# Nanobody replacements against replication protein A 14 kDa subunit

The target is the replication protein A 14 kDa subunit from Heteroscleromorpha.

Target sequence: MDGPKTRVNFSMLPKHAGQYVCVVGKNLGVGPGGMTLSLETSDQQKMTAHFSKPQKDPLSAYVELVGKVGPDLSLQVERAVSFGSEFDLDAYNEVVQLSAQLPAIFPSSSY

Starting nanobody, numbered sequentially along the chain: EVQLVESGGGLVQAGGSLRLSCVASGIIVELAAMAWYRQPPGNERDWVATIYRDFIKYADSVKGRFTVSRDNAKNTLYLQMNSLEPEDTATYYCWDTNNDIWGQGTLVTVSS

Folding the sequences together gives this model.
């Protein structure tokens, strides 16, 4: 189990290429074969998340993904957690933006 | 609907050059996270390059030989391939990483 992971939105992904991050977003659907998830990030971008195994259990409308940022700015998912049918992504994005500006005040998340 | 169409592939001698194009509709290439992939015959699809805003990254195998760029007026993504080697033989695809949309591919064959 790795240590705490930085919570990010899509705009922050280039700075974290090759690193593990935590992304919370809206589940837009699982792709063919259950190997991908389309996610709407808190800054209203779409991203592709890849699973190492077919995702058989349904994920809720809002999810937390922990994974490694690929060189193509997709996410190789290590762990997915359902956050239910309601979540304040705008508030989450404000916290993520503040943590990027003030890293000494905002500790990295753990999963 | 997002559509991506690759072109510019063909047969080229080793050491030669080609420029591939990916014409997009339904997205604005200037604002998108776009990638090039290639699939050698009988093999899996390999990442080649990514461009997103001012972020550009290349696979080690092509670094220094390949250059990705955009023409925003034509809404087109390019891959300039120089010093081609037989190992670069593949079908080349562009990918819209935001929408998970692939083009149909363009074949590049590099003869020795």
């Amino acid at each position: 189990m790795d240590g705490p992971k930085t919570r990010v939105n899509f705009s922050m992904l280039p700075k974290h290429a090759g690193q593990y991050v935590c992304v919370v977003g809206k589940n837009l659907g699982v792709g063919p074969g259950g190997m991908t998830l389309s996610l709407e990030t808190s800054d209203q971008q779409k991203m592709t998340a890849h699973f190492s195994k077919p995702q058989k259990d349904p994920l809720s409308a809002y999810v937390e993904l922990v994974g490694k940022v690929g060189p193509d700015l997709s996410l190789q998912v290590e762990r997915a957690v359902s956050f239910g049918s309601e979540f304040d992504l705008d508030a989450y994005n404000e916290v993520v933006q503040l943590s990027a500006q003030l890293p000494a005040i905002f500790p990295s998340s753990s999963y | 609907e997002v559509q991506l169409v690759e072109s510019g592939g063909g047969l080229v001698q080793a050491g030669g050059s080609l420029r591939l194009s990916c014409v997009a509709s339904g997205i604005i290439v200037e604002l998108a996270a776009m990638a090039w992939y290639r699939q050698p015959p009988g093999n899996e699809r390999d990442w080649v390059a990514t461009i997103y805003r001012d972020f550009i990254k290349y696979a080690d195998s092509v670094k220094g030989r390949f250059t990705v760029s955009r023409d925003n007026a034509k809404n087109t993504l390019y891959l300039q391939m120089n010093s081609l080697e037989p190992e670069d033989t593949a079908t080349y695809y562009c990918w819209d990483t935001n929408n998970d949309i692939w083009g149909q591919g363009t074949l590049v064959t590099v003869s020795s």

All structures here are computed, and effects on binding are predicted from them rather than measured.

## Step 1: K to L at position 57

With K to L at position 57, in CDR2, the modelled interface improves over the starting design. The lysine only grazes target P71, whereas leucine packs against it, and a nonpolar side chain plausibly suits the proline ring better. This variant becomes the reference, the best design so far.

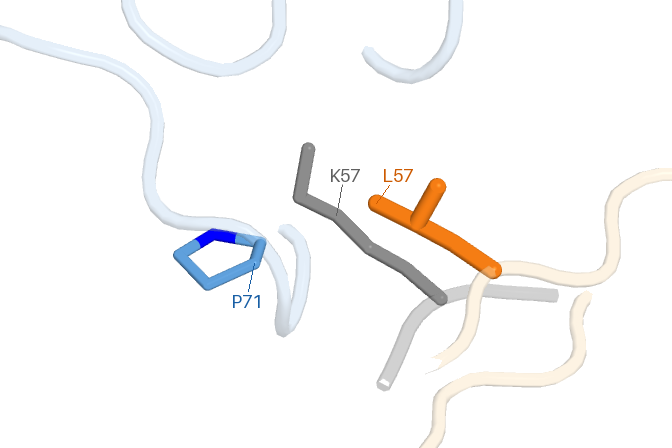
K to L at position 57 beside target P71, with the old side chain gray, the new one orange and target residues blue. Throughout, dashed lines are the polar contacts of just the one model drawn; the text follows the consensus of the predictions, so the two can differ.

## Step 2: L to I at position 31

This CDR1 replacement leaves the modelled interface essentially unchanged. Leucine just brushes target Q45, and isoleucine makes no consistent contact, so there seems little to lose here. The reference keeps L31.

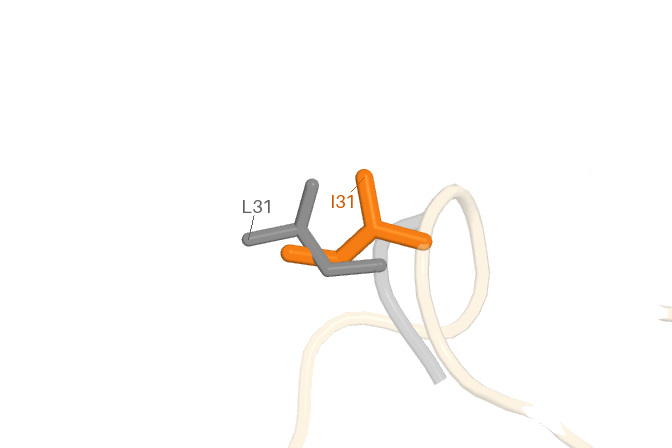
L to I at position 31, with no target residue near enough to draw.

## Step 3: A to K at position 33

The modelled interface deteriorates sharply when lysine replaces this CDR1 alanine. Binder A33 rests against target F10, while the variant cannot be placed reliably on the target. A long, charged side chain probably fits poorly where a methyl group meets an aromatic ring. A33 stays.

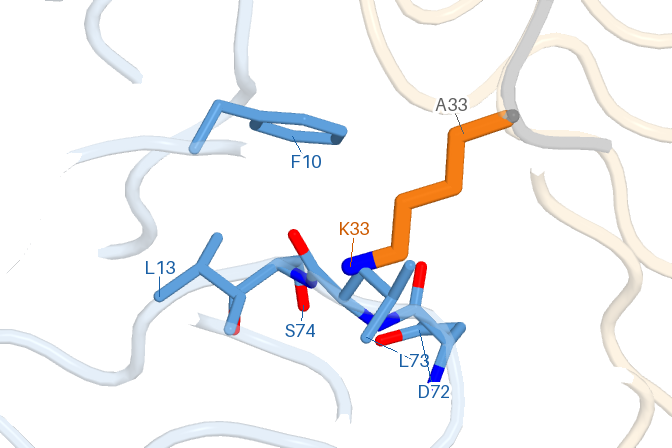
A to K at position 33, overlaid on the reference near target F10, L13, D72, L73 and S74.

## Step 4: T to Y at position 50

With tyrosine at this CDR2 position, the modelled interface deteriorates greatly. Binder T50 hydrogen-bonds to the backbone of target P71 and lies against D72 and L73. The variant has no dependable docking arrangement. Tyrosine also has a hydroxyl, but its ring likely carries it too far out and crowds the loop. T50 stays.

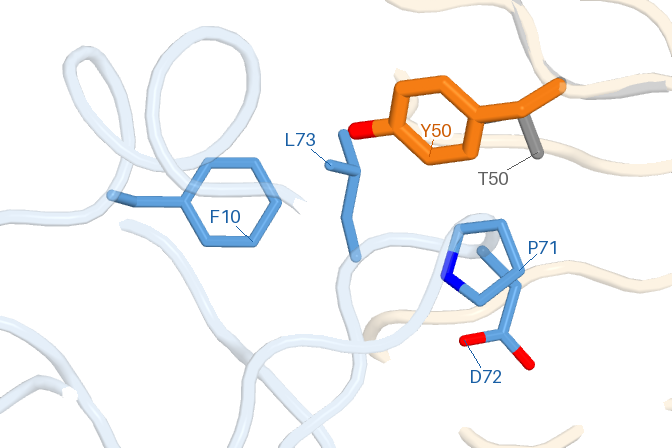
T to Y at position 50, overlaid on the reference near target F10, P71, D72 and L73.

## Step 5: T to S at position 97

Serine in place of this CDR3 threonine improves the modelled interface. Both hydrogen-bond to target T48 through their backbone. Where threonine packs against target D72, serine hydrogen-bonds to that residue's backbone, perhaps because losing the methyl lets the hydroxyl turn toward it. S97 joins L57 in the reference.

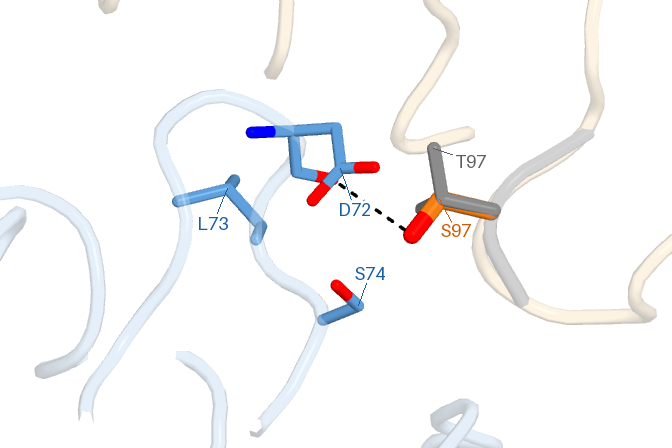
T to S at position 97, with target D72, L73 and S74.

## Step 6: T to H at position 50

Histidine at position 50 makes the modelled interface deteriorate severely. The reference threonine bonds to the backbone of target P71 and touches D72 and L73, but no trustworthy placement emerges with histidine. Even this smaller ring may be too bulky, and T50 is retained.

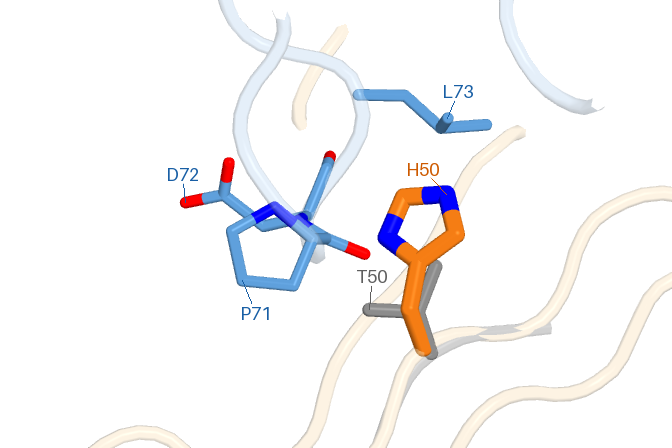
T to H at position 50, overlaid on the reference near target P71, D72 and L73.

## Step 7: T to Y at position 50

Tyrosine is tried again, now alongside binder S97, and the modelled interface deteriorates greatly. Threonine's fit against target P71, D72 and L73 again gives way to an uncertain placement, suggesting a local problem that S97 does not relieve. The reference stands.

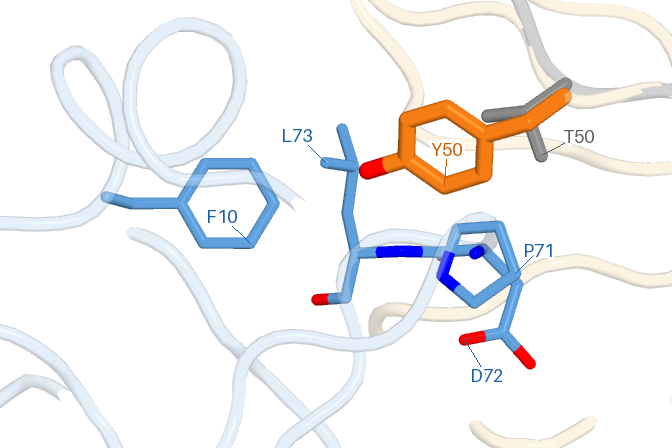
T to Y at position 50, superposed on the reference beside target F10, P71, D72 and L73.

## Step 8: Y to V at position 52

When valine replaces this CDR2 tyrosine, the modelled interface deteriorates steeply. Binder Y52 spans a hydrophobic patch formed by target F10, P14 and L73. The variant yields no reliable complex, and short, branched valine presumably cannot cover what the ring covers. Y52 stays.

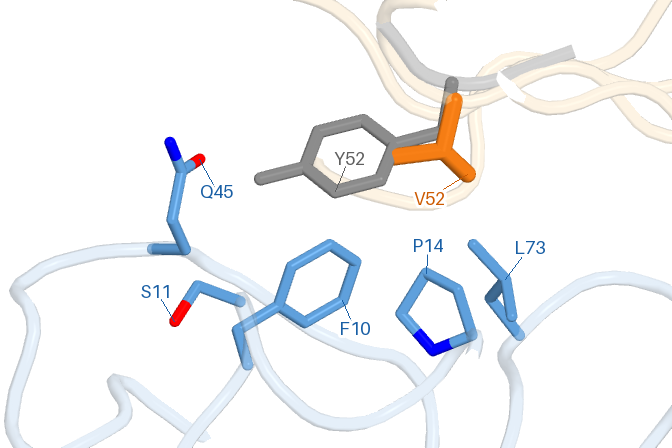
Y to V at position 52, overlaid on the reference near target F10, S11, P14, Q45 and L73.

## Step 9: A to K at position 33

Lysine returns at position 33, this time with binder S97 present, and the modelled interface deteriorates sharply. Alanine sits against target F10, whereas the variant's placement is again uncertain. The repeat supports the idea that this spot has little room for bulk or charge, and A33 remains.

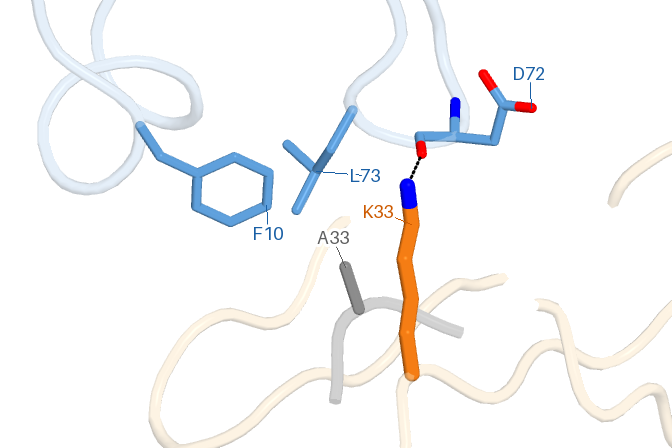
A to K at position 33, with target F10, D72 and L73.

## Step 10: N to F at position 99

The modelled interface deteriorates greatly with phenylalanine at this CDR3 position. Asparagine hardly reaches target K46, and the ring does pack against it, but binder S97 loses its hydrogen bond to the backbone of target D72. The added packing may come at the cost of the loop's fit. N99 is kept.

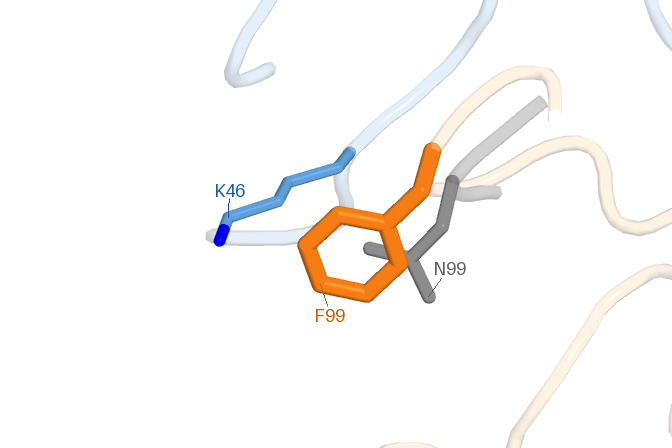
N to F at position 99, with target K46.

## Step 11: A to H at position 35 and F to W at position 55

With these replacements in CDR1 and CDR2, the modelled interface deteriorates severely. In the reference, A35 grazes target D72 and F55 lies on target P14 and L73. The variant cannot be docked with confidence. Both side chains grow, so crowding is plausible, but neither can be singled out. Neither is kept.

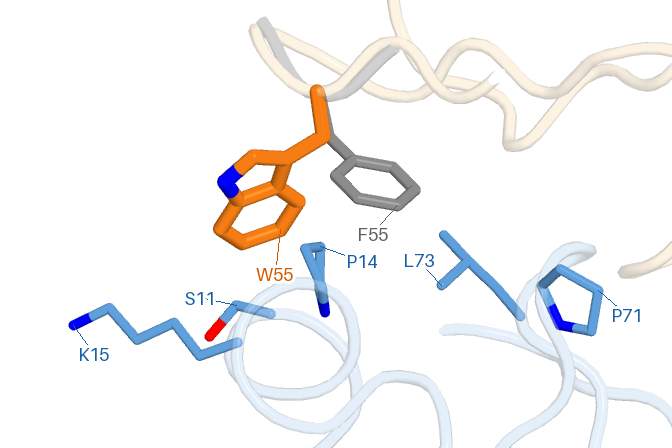
F to W at position 55, overlaid on the reference near target S11, P14, K15, P71 and L73.

## Step 12: D to E at position 100

Lengthening this CDR3 aspartate to glutamate makes the modelled interface deteriorate sharply. Glutamate keeps the packing against target T48 and adds hydrogen bonds to S38 and T48. However, binder W95 loses its packing with target T48 and D72, and binder F55 shifts from target L73 to K15. Those losses may outweigh the new bonds. D100 stays.

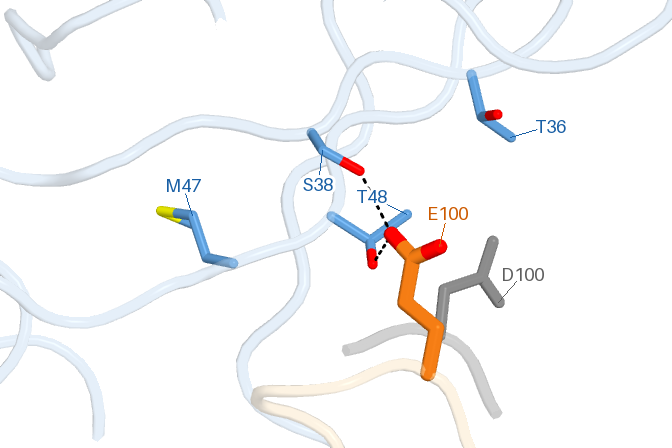
D to E at position 100, with target T36, S38, M47 and T48.

## Step 13: W to Y at position 95 and N to Q at position 98

With both CDR3 replacements, the modelled interface improves greatly. Binder N98 touches target K46 and hydrogen-bonds to its backbone. The longer Q98 keeps these contacts, reaches target F10, hydrogen-bonds to Q45 and uses its own backbone to bond to T48. Binder W95 packs against target T48 and D72, whereas Y95 only skims H50 and D72. Elsewhere, binder S97 gains packing with target D72, and binder T50 loses it with L73.

Glutamine's reach is an appealing explanation, but the smaller ring at 95 may also let the loop settle, and no variant separates them. Both enter the reference.

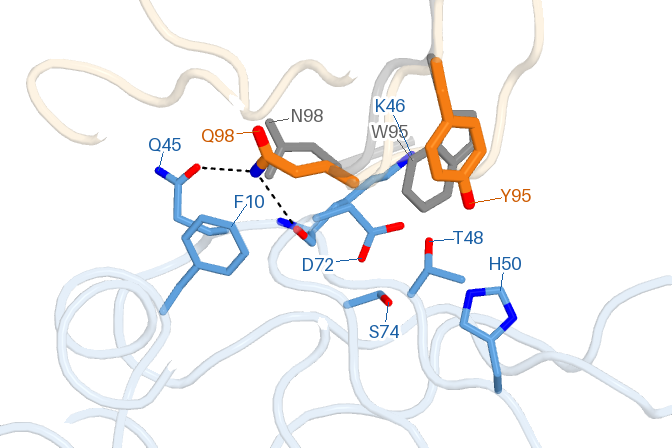
W to Y at position 95 and N to Q at position 98, with target F10, Q45, K46, T48, H50 and D72.

## Step 14: A to K at position 35 and S to R at position 97

The modelled interface deteriorates severely with these basic side chains. In the reference, A35 lies at the edge of target D72 and S97 bonds to target T48 and D72. The variant docks differently: K35 and R97 form salt bridges with target E94, and R97 also bonds to the backbone of D90 and packs against D90 and A91. The salt bridges apparently do not make up for the original fit, and the pair is dropped.

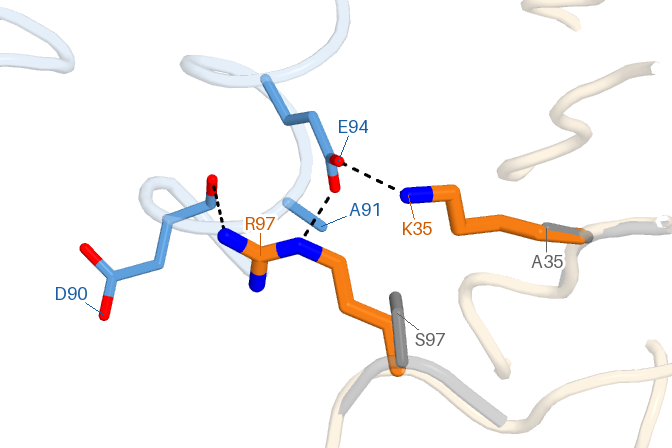
A to K at position 35 and S to R at position 97, with the binders superposed near target D90, A91 and E94.

## Step 15: S to I at position 97

With isoleucine at 97, the modelled interface deteriorates. Packing against target D72 persists and binder T50 regains target L73, but the hydrogen bonds to T48 and the D72 backbone disappear. Together with step 5, this suggests that a small, unbranched polar residue fits best. S97 stays.

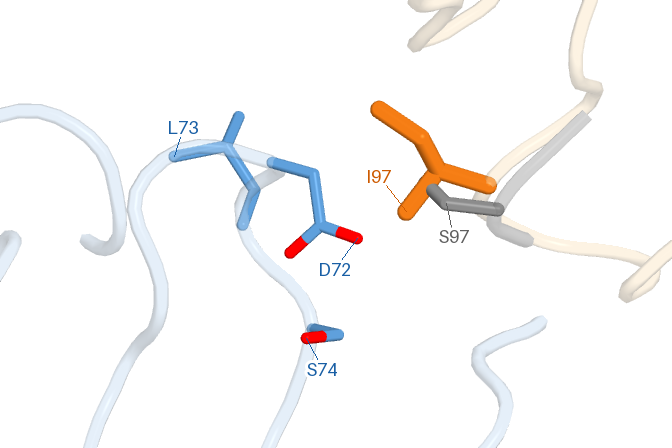
S to I at position 97, with target D72, L73 and S74.

## Step 16: T to Q at position 50 and Q to W at position 98

This pair makes the modelled interface deteriorate greatly. It removes binder T50, which bonds to the target's P71 backbone, and binder Q98, which bonds to target Q45, K46 and T48. No credible placement results. Earlier steps cast suspicion on position 50, though a bulky tryptophan could contribute too. The reference stands.

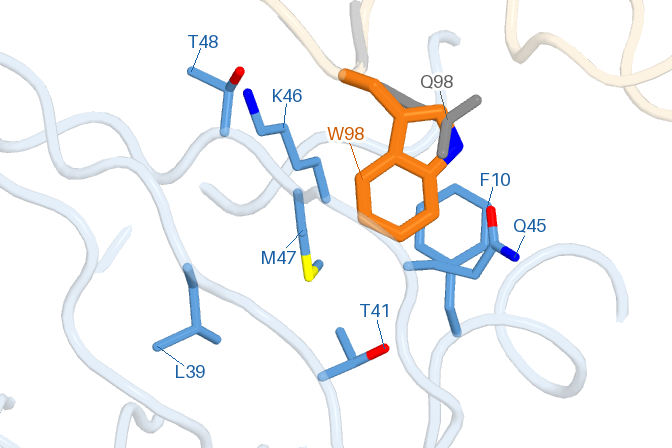
Q to W at position 98, overlaid on the reference near target F10, Q45, K46, M47 and T48.

## Step 17: L to F at position 57

The modelled interface holds roughly level with phenylalanine at 57. Leucine contacts target P71, while the ring contacts P14 instead, and binder F55 moves from target L73 to K15. This looks like an even trade of packing, and the reference keeps L57.

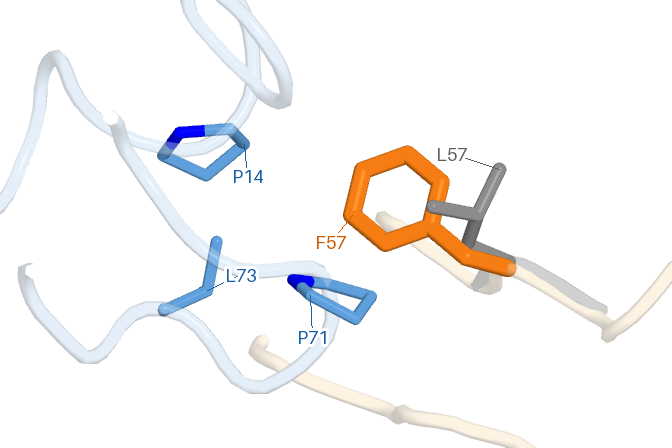
L to F at position 57, with target P14, P71 and L73.

## Step 18: N to I at position 99 and D to Y at position 100

These neighboring CDR3 replacements leave the modelled interface much the same. Binder I99 packs against target K46, which asparagine only brushes, and Y100 extends aspartate's contact with target T48 to T36 and H50. Binder Q98 gains a backbone-to-backbone bond with T48 but stops packing against K46. Gains and losses may cancel, and neither replacement is carried forward.

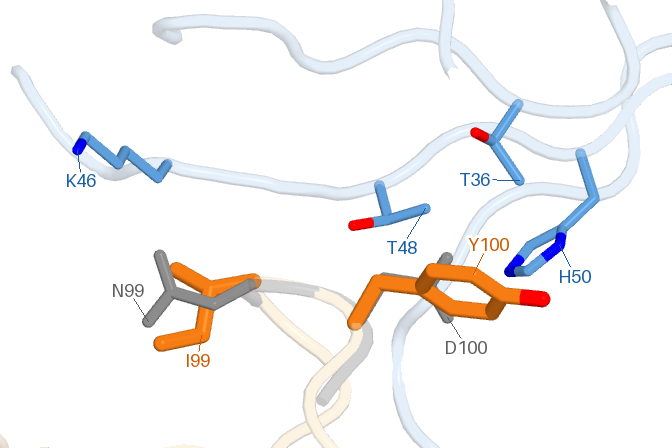
N to I at position 99 and D to Y at position 100, with target T36, K46, T48 and H50.

## Step 19: F to S at position 55

Serine at this CDR2 position makes little difference to the modelled interface. It keeps phenylalanine's contact with target P14 but not L73. Binder Y52 and L57 lose their packing with target P14 and P71, respectively, while binder T50 picks up L73 and binder N99 hydrogen-bonds to K46. The contacts do not clearly explain why the lost packing costs so little. F55 stays.

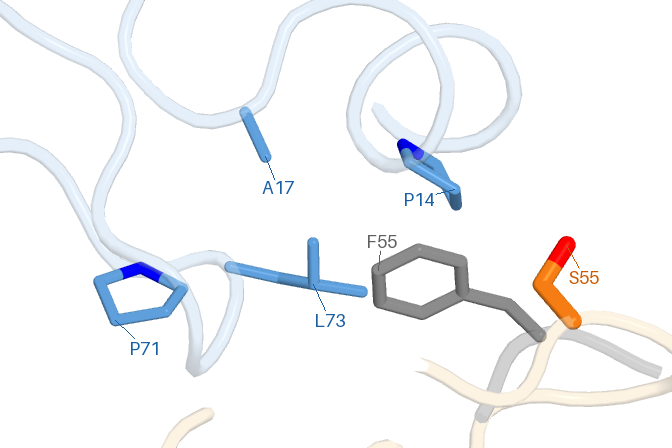
F to S at position 55, with target P14, A17, P71 and L73.

## The resulting design

The best design overall is the reference from step 13, whose modelled interface is confidently placed and greatly improved over the start. It carries K to L at position 57, T to S at position 97, W to Y at position 95 and N to Q at position 98.

Final sequence: EVQLVESGGGLVQAGGSLRLSCVASGIIVELAAMAWYRQPPGNERDWVATIYRDFILYADSVKGRFTVSRDNAKNTLYLQMNSLEPEDTATYYCYDSQNDIWGQGTLVTVSS

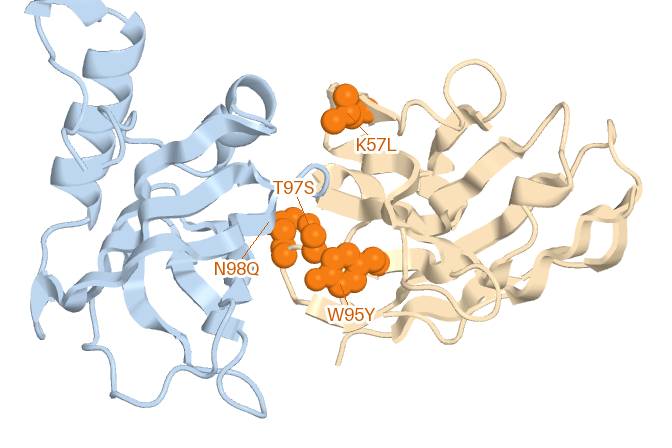
The whole final complex, with the target pale blue, the binder pale orange and side chains that differ from the start as orange spheres.

## What this target wants from a binder

The predictions favor a close fit around target P71 and D72. Binder T50 and S97 offer small hydroxyl side chains to that loop's backbone, framework Y37 hydrogen-bonds to D72, and framework W47 joins nonpolar L57 against P71. Over target F10, P14 and L73, they favor aromatic Y52 with small A33 nearby. Along target Q45 to T48, they favor the long, polar Q98, tested only after its joint introduction with Y95.

There is some latitude: position 55 accepts serine, 57 accepts phenylalanine, and I99 with Y100 is tolerated as a pair. The predictions disfavor rings at 50, lysine at 33, valine at 52, isoleucine at 97, phenylalanine at 99 and glutamate at 100, as well as the tested pairs that enlarge position 35. An added contact appears to be worth little when it disturbs those already in place.